# Mutating a minibinder against the protease Prp

The target is the ribosomal processing cysteine protease Prp from Eubacteriales.

Target sequence: MRNSRRTVPEIRGIRAVIEKRGETYLGFQTNGHAYFAPSGQDIVCAAVSMISIQTVNAIEALTTSAVTAEVKDGCLTCRLQTDSPEAQLLFKSYELGLNMILQEYGAQYIQIEYREV

Starting minibinder sequence: MREERFMERLADFFIEVFRAIGHEQAIANAKRQRERLVPTSNPDEARIIKKVYDRIIKRLEESAS

Computed backbone of the complex, before any changes:
């Protein structure tokens, strides 16, 4: 008879945290590149990288908003410094892109979490 | 193929986002992002990233004609 004990949850695949206050997007964090699911992880990692970088670049290039972006220990962090309606739309697009990956590949490849800030 | 189908969905996603910024700017941005990401990604990811951006750029250029 197996006796399972609770352990600290392991991150499998990519973990994306979308930071919000109510309905307002304030940023995101992605990590988990160092801990990948088997076969198919390269396409998921590529897609997350493209969606994440596109979001940062588009906010900087196309809106009046300022953002900060930092990569540390395999974790990309993006935080909104000044808001705009265009930046909100771009964060919404980021969320939609991640959900597209989740819909195609499932929770073993990507987990999308929300954090009230 | 599953991966090829998903790469097409991914390209569709980016093209829809890029349409809002004007045709020439969309092409220039896609090329700039490809050049930024491909060299800084591991080889297997870089190959996929390049294929998707090349697909995006080709479709944007074709829609100008």
């Amino acid at each position: 008879m197996r006796n399972s004990r609770r352990t600290v949850p392991e991150i499998r695949g990519i973990r994306a945290v979308i930071e919000k206050r109510g309905e307002t997007y304030l940023g995101f964090q992605t990590n988990g590149h160092a801990y990948f699911a088997p076969s198919g992880q390269d396409i998921v990692c590529a897609a997350v990288s493209m969606i994440s970088i596109q979001t940062v670049n588009a906010i900087e290039a196309l809106t009046t908003s300022a953002v900060t972006a930092e990569v540390k220990d395999g974790c990309l962090t993006c935080r909104l410094q000044t808001d705009s309606p265009e930046a909100q739309l771009l964060f919404k697009s980021y969320e939609l892109g991640l959900n597209m990956i989740l819909q195609e590949y499932g929770a073993q490849y990507i987990q999308i979490e929300y954090r009230e800030v | 193929m599953r991966e090829e189908r998903f790469m097409e969905r991914l390209a569709d996603f980016f093209i829809e986002v890029f349409r809002a910024i004007g045709h020439e700017q969309a092409i220039a941005n896609a090329k700039r992002q490809r050049e930024r990401l491909v060299p800084t990604s591991n080889p297997d990811e870089a190959r996929i990233i390049k294929k998707v951006y090349d697909r995006i750029i080709k479709r944007l250029e074709e829609s100008a004609s």

Every structure and binding outcome here is a computational prediction, not a measurement.

1. Were the binder to carry p.Phe6Tyr, how would it fare against the starting sequence, our first working design? Likely far worse. In binder helix 1, Phe6 nestles among the target's Ile43, Met100, Ile101, Glu104 and Tyr105. Tyrosine adds only a hydroxyl, yet loses Met100 and Ile101. A polar group is costly to bury without a partner, which may keep the ring off those greasy side chains. Phe6 stays.

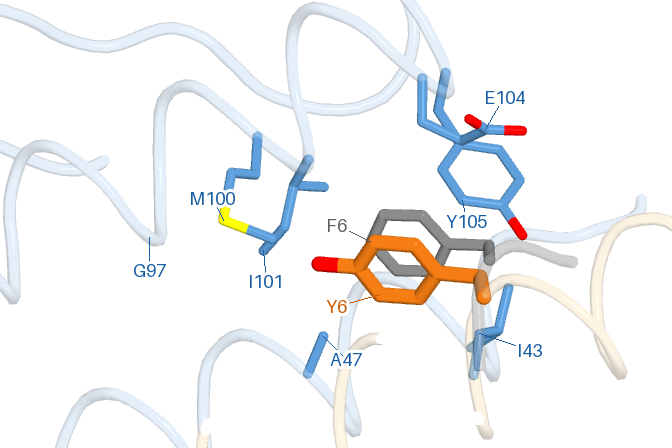
The p.Phe6Tyr site with target Ile43, Met100, Ile101, Glu104 and Tyr105, showing the old side chain in gray, the new one in orange and target residues in blue. Dashes in these pictures mark polar contacts in a single prediction; some don't hold up in repeat predictions, and the text doesn't count them.

2. Should we expect p.Arg9Lys to leave binding intact, or change it? The prediction leaves it intact. Arg9, in binder helix 1, forms a salt bridge with target Glu104 and leans on target Met100. Lysine keeps the positive charge and the bridge but lets go of Met100, suggesting that this extra packing matters little. The working design keeps arginine.

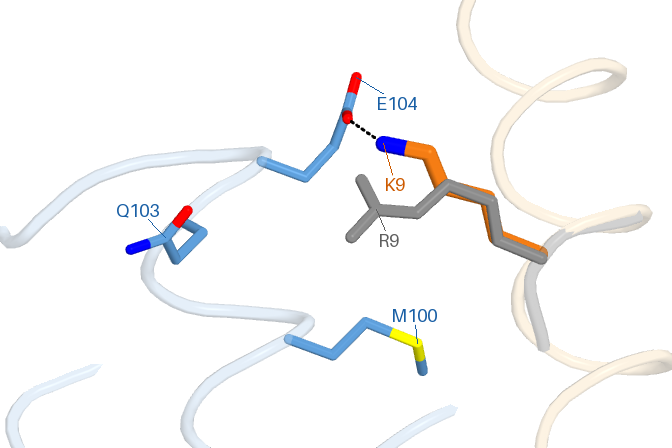
The p.Arg9Lys mutation beside target Met100, Gln103 and Glu104.

3. If the working design acquires p.Glu3Arg, which way does binding move? Probably nowhere, as the prediction stays flat. The charge reversal in binder helix 1 trades packing against target Ile43 for a salt bridge to target Asp42. Binder Glu45 also ceases to sit near the like charge of Asp42. The electrostatics look friendlier, but the lost packing may offset that, and the mutation is set aside.

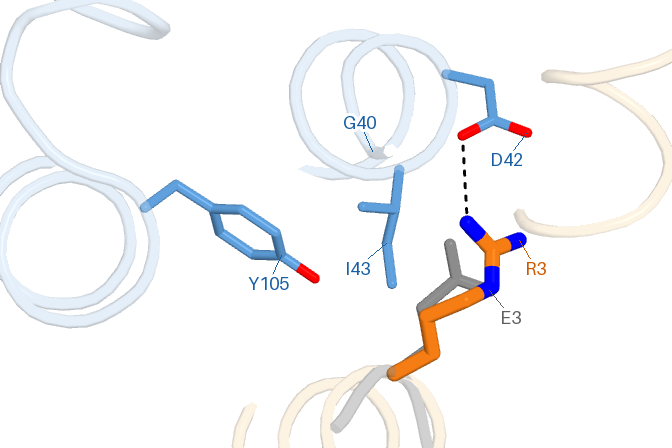
The p.Glu3Arg mutation with target Asp42, Ile43 and Tyr105.

4. Is the p.Phe14Met variant expected to keep, gain or lose binding? It is predicted to gain. Phe14, in binder helix 1, lies against target Met50, Ile51 and Gln54. Methionine retains Met50 and Gln54, and its backbone now hydrogen-bonds to Gln54, while binder Phe13 picks up Ile51. Binder Gln33 also shifts its packing from target Gln54 to Ile53 and Asn57. A slimmer, flexible side chain may let the binder settle more comfortably along this target helix. This variant becomes the working design.

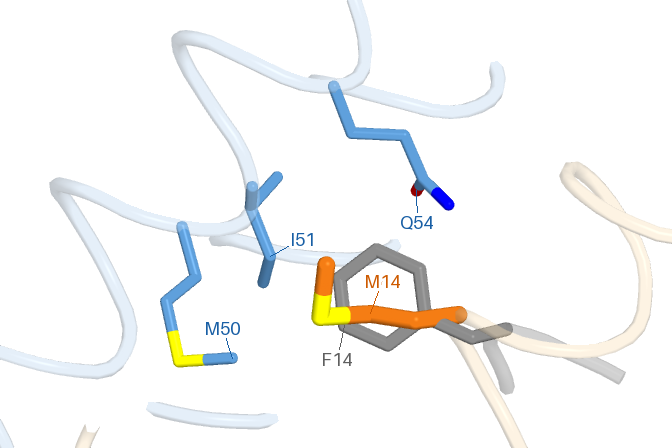
The p.Phe14Met mutation beside target Met50, Ile51 and Gln54.

5. True or false: the p.Leu10Phe variant would outperform the working design? False, it is predicted to underperform by a wide margin. Leu10, in binder helix 1, rests on target Ala47 and Ile51. Phenylalanine reaches target Met50 and Ile101 as well, but binder Phe13 loses target Ile51 and binder Gln33 loses target Asn57. The ring may be too bulky, making its own contacts at the expense of the surrounding fit. Leu10 stays.

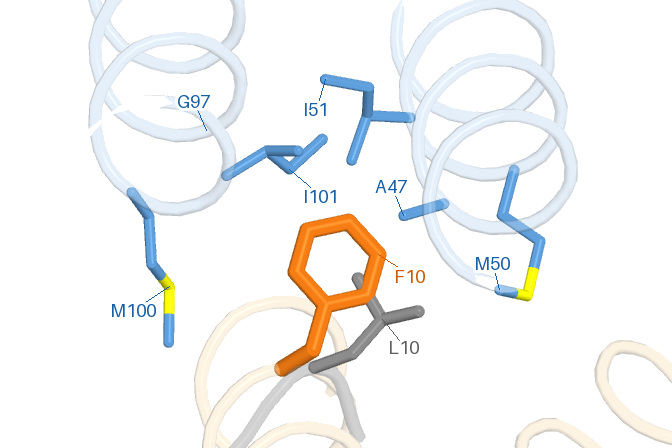
The p.Leu10Phe mutation among target Ala47, Met50, Ile51 and Ile101.

6. How would a binder carrying p.Arg2Gln compare with the working design? Likely on par. At the start of binder helix 1, Arg2 makes a salt bridge with target Glu104, hydrogen-bonds to its backbone and touches target Tyr105. Glutamine replaces the bridge with a neutral hydrogen bond and preserves the rest, so the charge itself seems dispensable. The mutation is not carried forward.

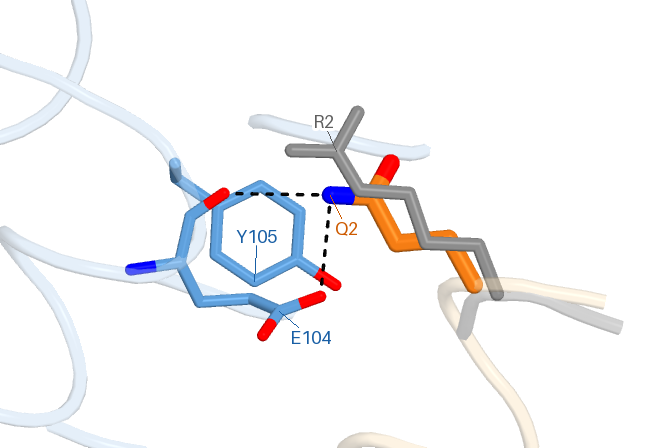
The p.Arg2Gln mutation next to target Glu104 and Tyr105.

7. Does p.Met14Leu change binding, or leave it intact? It is expected to leave it intact. Leucine reproduces methionine's packing against target Met50 and Gln54, along with the backbone hydrogen bond to Gln54. It adds target Ile51, while binder Gln33 slips off target Asn57. This helix 1 position appears to prefer an aliphatic side chain to the original aromatic ring, without needing methionine in particular. Met14 remains in the working design.

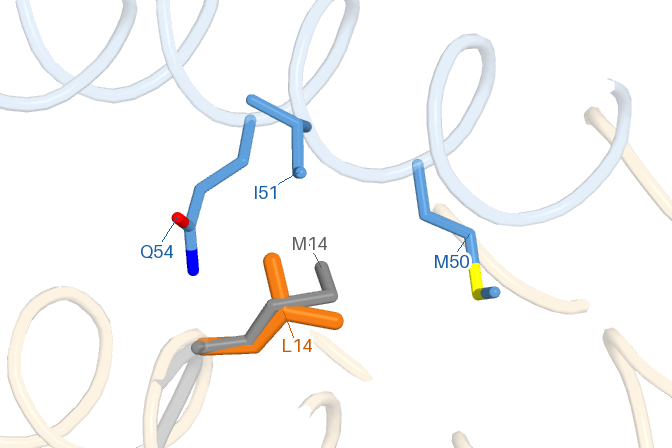
The p.Met14Leu mutation with target Met50, Ile51 and Gln54.

8. Suppose the working design takes on p.Phe18Ala: where does binding go? Most likely it stays level. Phe18, in binder helix 1, only grazes target Gln54, and alanine does the same, although binder Gln33 loses its contact with target Asn57. Despite its size, the ring seems to contribute little to the interface. The working design is unchanged.

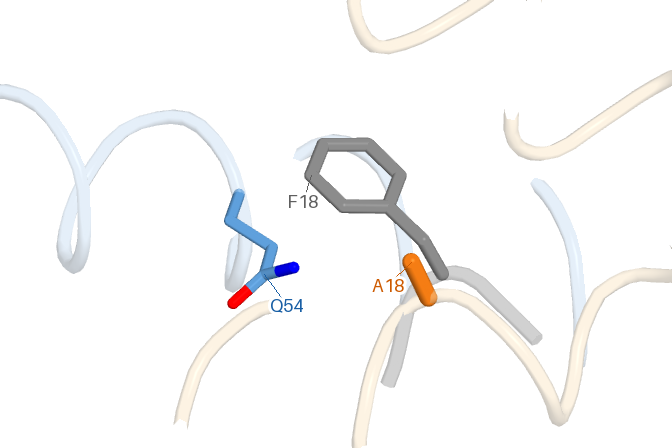
The p.Phe18Ala mutation near target Gln54.

9. Would the p.Phe6His variant keep, gain or lose binding? It is predicted to lose a great deal. In the working design, Phe6 occupies a site lined by target Ile43, Ala47, Met100, Ile101, Glu104 and Tyr105. With histidine, the binder cannot be placed reliably on the target, so there are no new contacts to interpret. Taken with the tyrosine variant, this suggests that the site dislikes a more polar ring. Phe6 is retained.

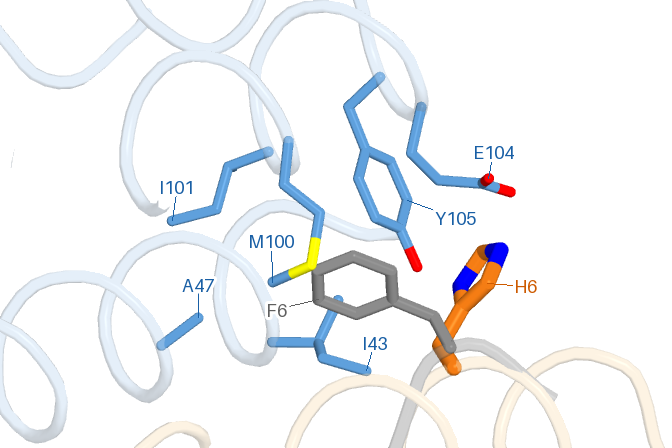
The p.Phe6His variant laid onto the working design's pose, with target Ile43, Ala47, Met100, Ile101, Glu104 and Tyr105.

10. True or false: p.Ile48Arg would improve on the working design? False, predicted binding is far worse. Ile48, in binder helix 3, sits against target Asp42, Ile43 and Ala46. Arginine might look like a partner for the aspartate, but the variant yields no trustworthy arrangement of the complex. A long, charged side chain is plausibly a poor substitute for compact hydrophobic packing here. Ile48 stays.

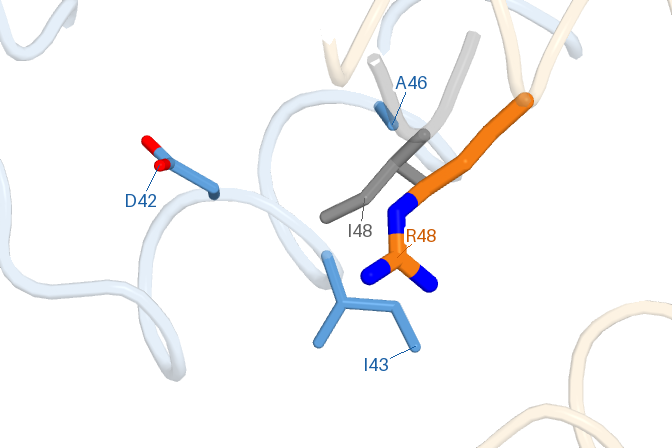
The p.Ile48Arg mutation with target Asp42, Ile43 and Ala46.

11. Were the binder to carry p.Gln33Glu, how would it fare? Likely better than the working design. Gln33, in binder helix 2, rests against target Ile53 and Asn57. Glutamate keeps Ile53, adds packing with target Gln54 and forms a hydrogen bond to Asn57, whose amide is a natural donor for a carboxylate. Binder Ile21 also gains contact with target Ala58. The new bond and the added packing may both help, and Glu33 joins Met14 in the working design.

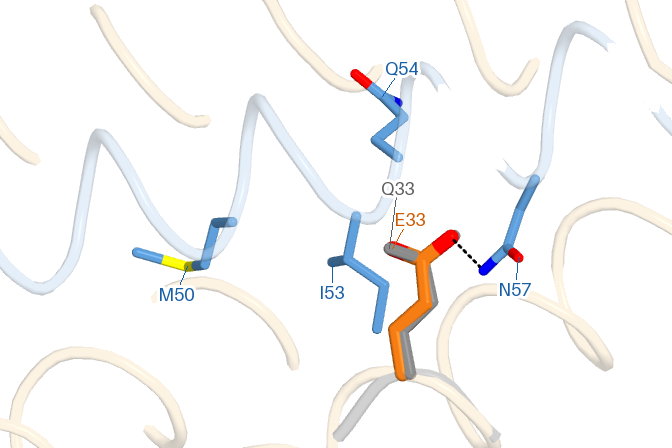
The p.Gln33Glu mutation beside target Met50, Ile53, Gln54 and Asn57.

12. Should we expect p.Ala20Leu to alter binding, or leave it alone? The modelled binding is about the same. Ala20, late in binder helix 1, scarcely reaches target Leu62, whereas the longer leucine makes proper contact with it. Pairing two leucines is reasonable chemistry, but this contact may be too peripheral to matter. The working design keeps alanine.

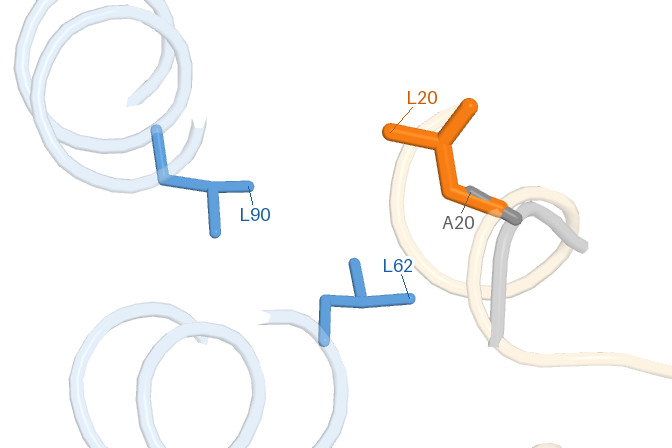
The p.Ala20Leu mutation near target Leu62 and Leu90.

13. If p.Asn29Met enters the working design, in which direction does binding move? In neither, according to the prediction. Asn29, in binder helix 2, just brushes target Asn57 and Ala61. Methionine settles onto Asn57, and binder Ala20 gains target Leu62, but binder Ile21 comes away from target Ala58 and Ala61. The gains and losses may simply cancel, and the mutation is left out.

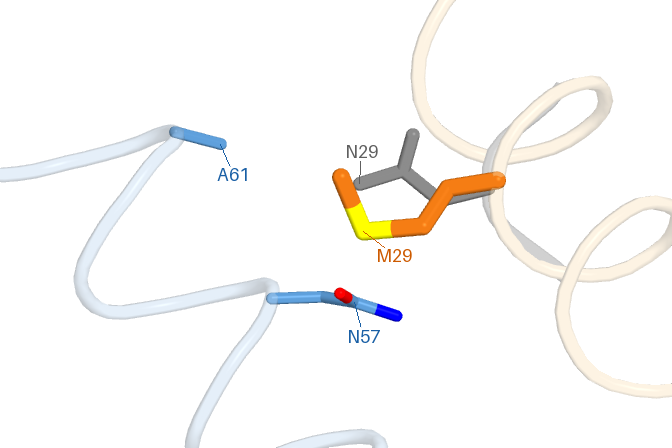
The p.Asn29Met mutation with target Asn57 and Ala61.

14. Is the p.Asn42Ser variant expected to gain, lose or keep binding? Likely to keep it. Asn42 lies in a binder loop, at the fringe of contact with target Asp42. The shorter serine has no consistent partner on the target, while binder Glu33 adds packing against target Asn57. Exchanging small polar residues seems to matter little where the chains hardly meet. Asn42 stays.

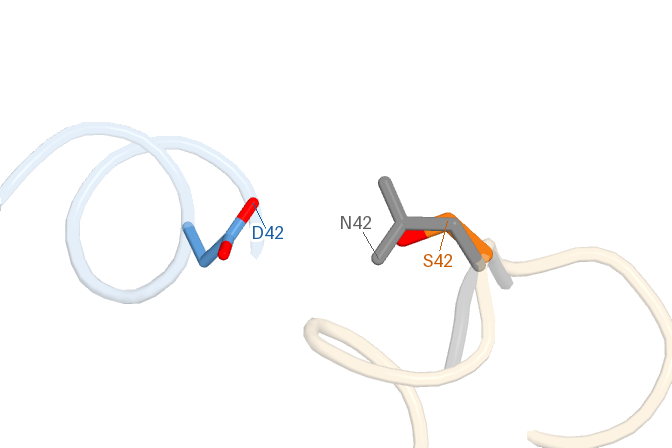
The binder's p.Asn42Ser mutation near the target's Asp42.

15. True or false: the p.Leu37Val variant would beat the working design? False, it is predicted to bind less well. Leu37, in binder helix 2, reaches target Ser49, Met50 and Ile53. Valine, one carbon shorter, holds none of them steadily. Binder Glu33 also loses its packing with target Ile53 and Gln54, and binder Ile21 loses target Ala58. New contacts from binder Phe6 to target Ala47 and binder Glu45 to target Ala46 apparently cannot compensate. Reach seems to matter here, and Leu37 stays.

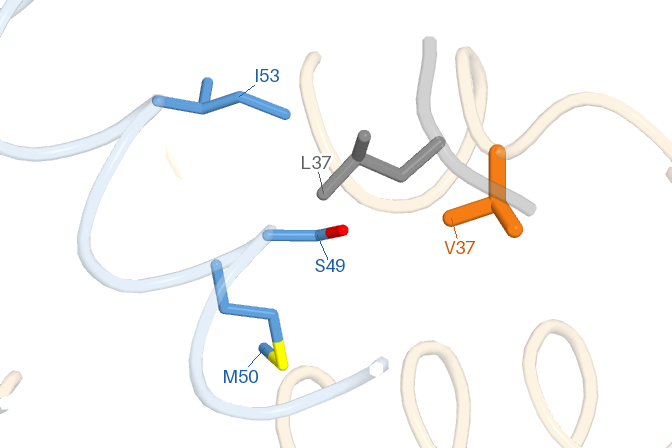
The p.Leu37Val mutation beside target Ser49, Met50 and Ile53.

16. How would p.Arg2Gln fare now that the working design contains Glu33? Likely on par again. As before, glutamine exchanges the salt bridge to target Glu104 for a hydrogen bond, while keeping the bond to that residue's backbone and the contact with target Tyr105. A neutral donor appears sufficient in both backgrounds. The working design continues with Arg2.

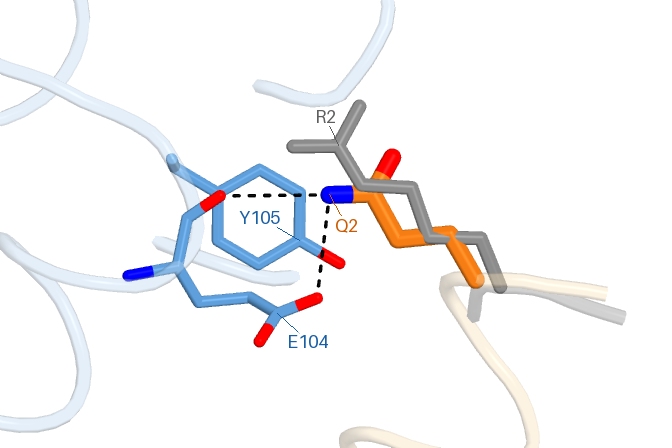
The p.Arg2Gln mutation shown with target Glu104 and Tyr105.

17. Will p.Arg36Gln leave binding as it is, or shift it? The computed outcome is essentially unchanged. Arg36, in binder helix 2, lies against target Ile53, and glutamine does too. Both have methylene groups that can rest on an isoleucine, so the contact probably has little need for arginine's charged tip. The mutation is not adopted.

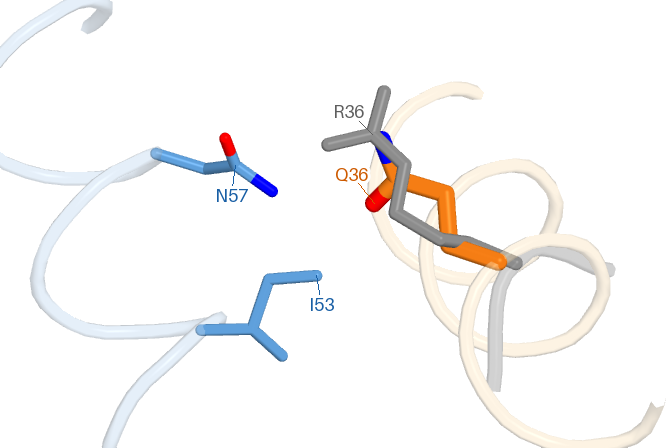
The p.Arg36Gln mutation near target Ile53 and Asn57.

18. Imagine the working design with p.Ile48Gly: which way does binding move? Sharply downward, the prediction says. Glycine has no side chain to offer target Asp42, Ile43 and Ala46, and those contacts vanish. Farther off, binder Ile21 loses target Ala58 and Ala61, and binder Glu33 loses target Ile53. Glycine may also loosen helix 3. Together with the arginine variant, this points to Ile48 as a hydrophobic anchor, and it is kept.

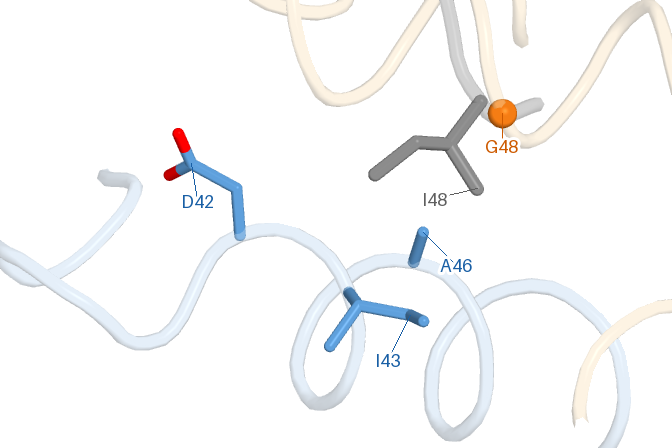
The p.Ile48Gly mutation beside target Asp42, Ile43 and Ala46.

19. Should the p.Val17Thr variant keep, gain or lose binding? It is expected to keep it. Val17, in binder helix 1, touches target Gln54, and the similarly shaped threonine preserves that contact, though binder Met7 loses target Ile43. A hydroxyl in place of a methyl is presumably easy to accommodate beside a polar glutamine. Val17 stays.

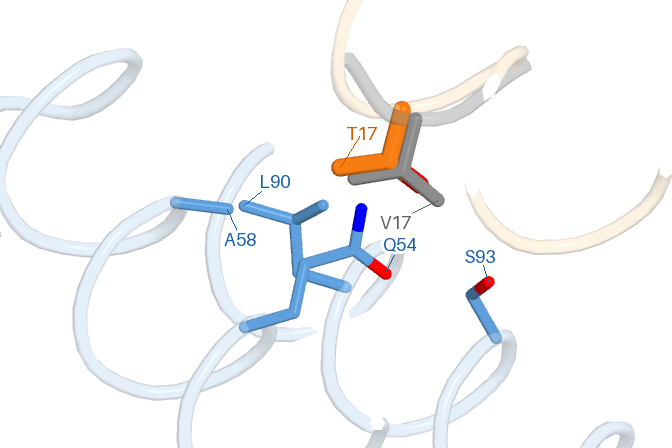
The p.Val17Thr mutation with target Gln54, Ala58, Leu90 and Ser93.

The best design overall carries p.Phe14Met and p.Gln33Glu. It is predicted to bind far better than the starting sequence, and its interface is modelled with confidence.

Final sequence: MREERFMERLADFMIEVFRAIGHEQAIANAKRERERLVPTSNPDEARIIKKVYDRIIKRLEESAS

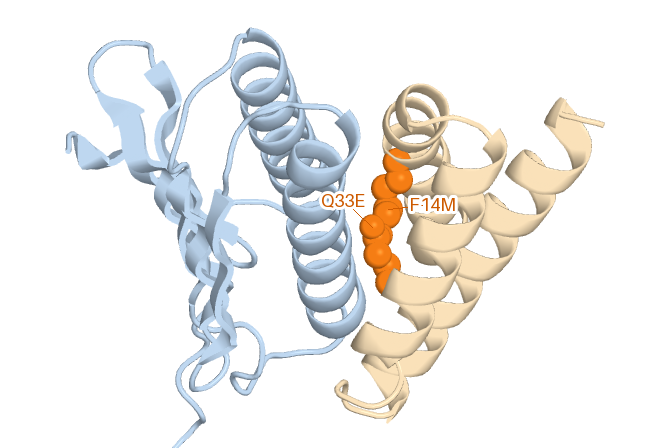
The whole final complex, with the target in pale blue, the binder in pale orange and the side chains that differ from the start as orange spheres.

So what does Prp want from a binder? The predictions favor well-fitted hydrophobic side chains on all three binder helices. In helix 1, that means phenylalanine at position 6, facing target Ile43, Met100 and Ile101, and leucine at 10, over target Ala47 and Ile51. In helix 2, leucine at 37 has the reach for target Ser49, Met50 and Ile53. In helix 3, isoleucine at 48 covers target Asp42, Ile43 and Ala46.

Along the target helix from Met50 to Asn57, the predictions prefer methionine or leucine to phenylalanine at binder position 14. At binder position 33 they prefer glutamate, which accepts a hydrogen bond from target Asn57, to glutamine. Binder positions 2 and 9 supply polar partners for target Glu104, with arginine or glutamine serving at 2 and arginine or lysine at 9. The mutations tried at binder positions 3, 17, 18, 20, 29, 36 and 42 make little predicted difference, even when they add a contact.

The changes to avoid in the binder, on these predictions, are a more polar ring at 6, a bulky aromatic at 10, a shortened side chain at 37, and either arginine's long, charged side chain or none at all at 48.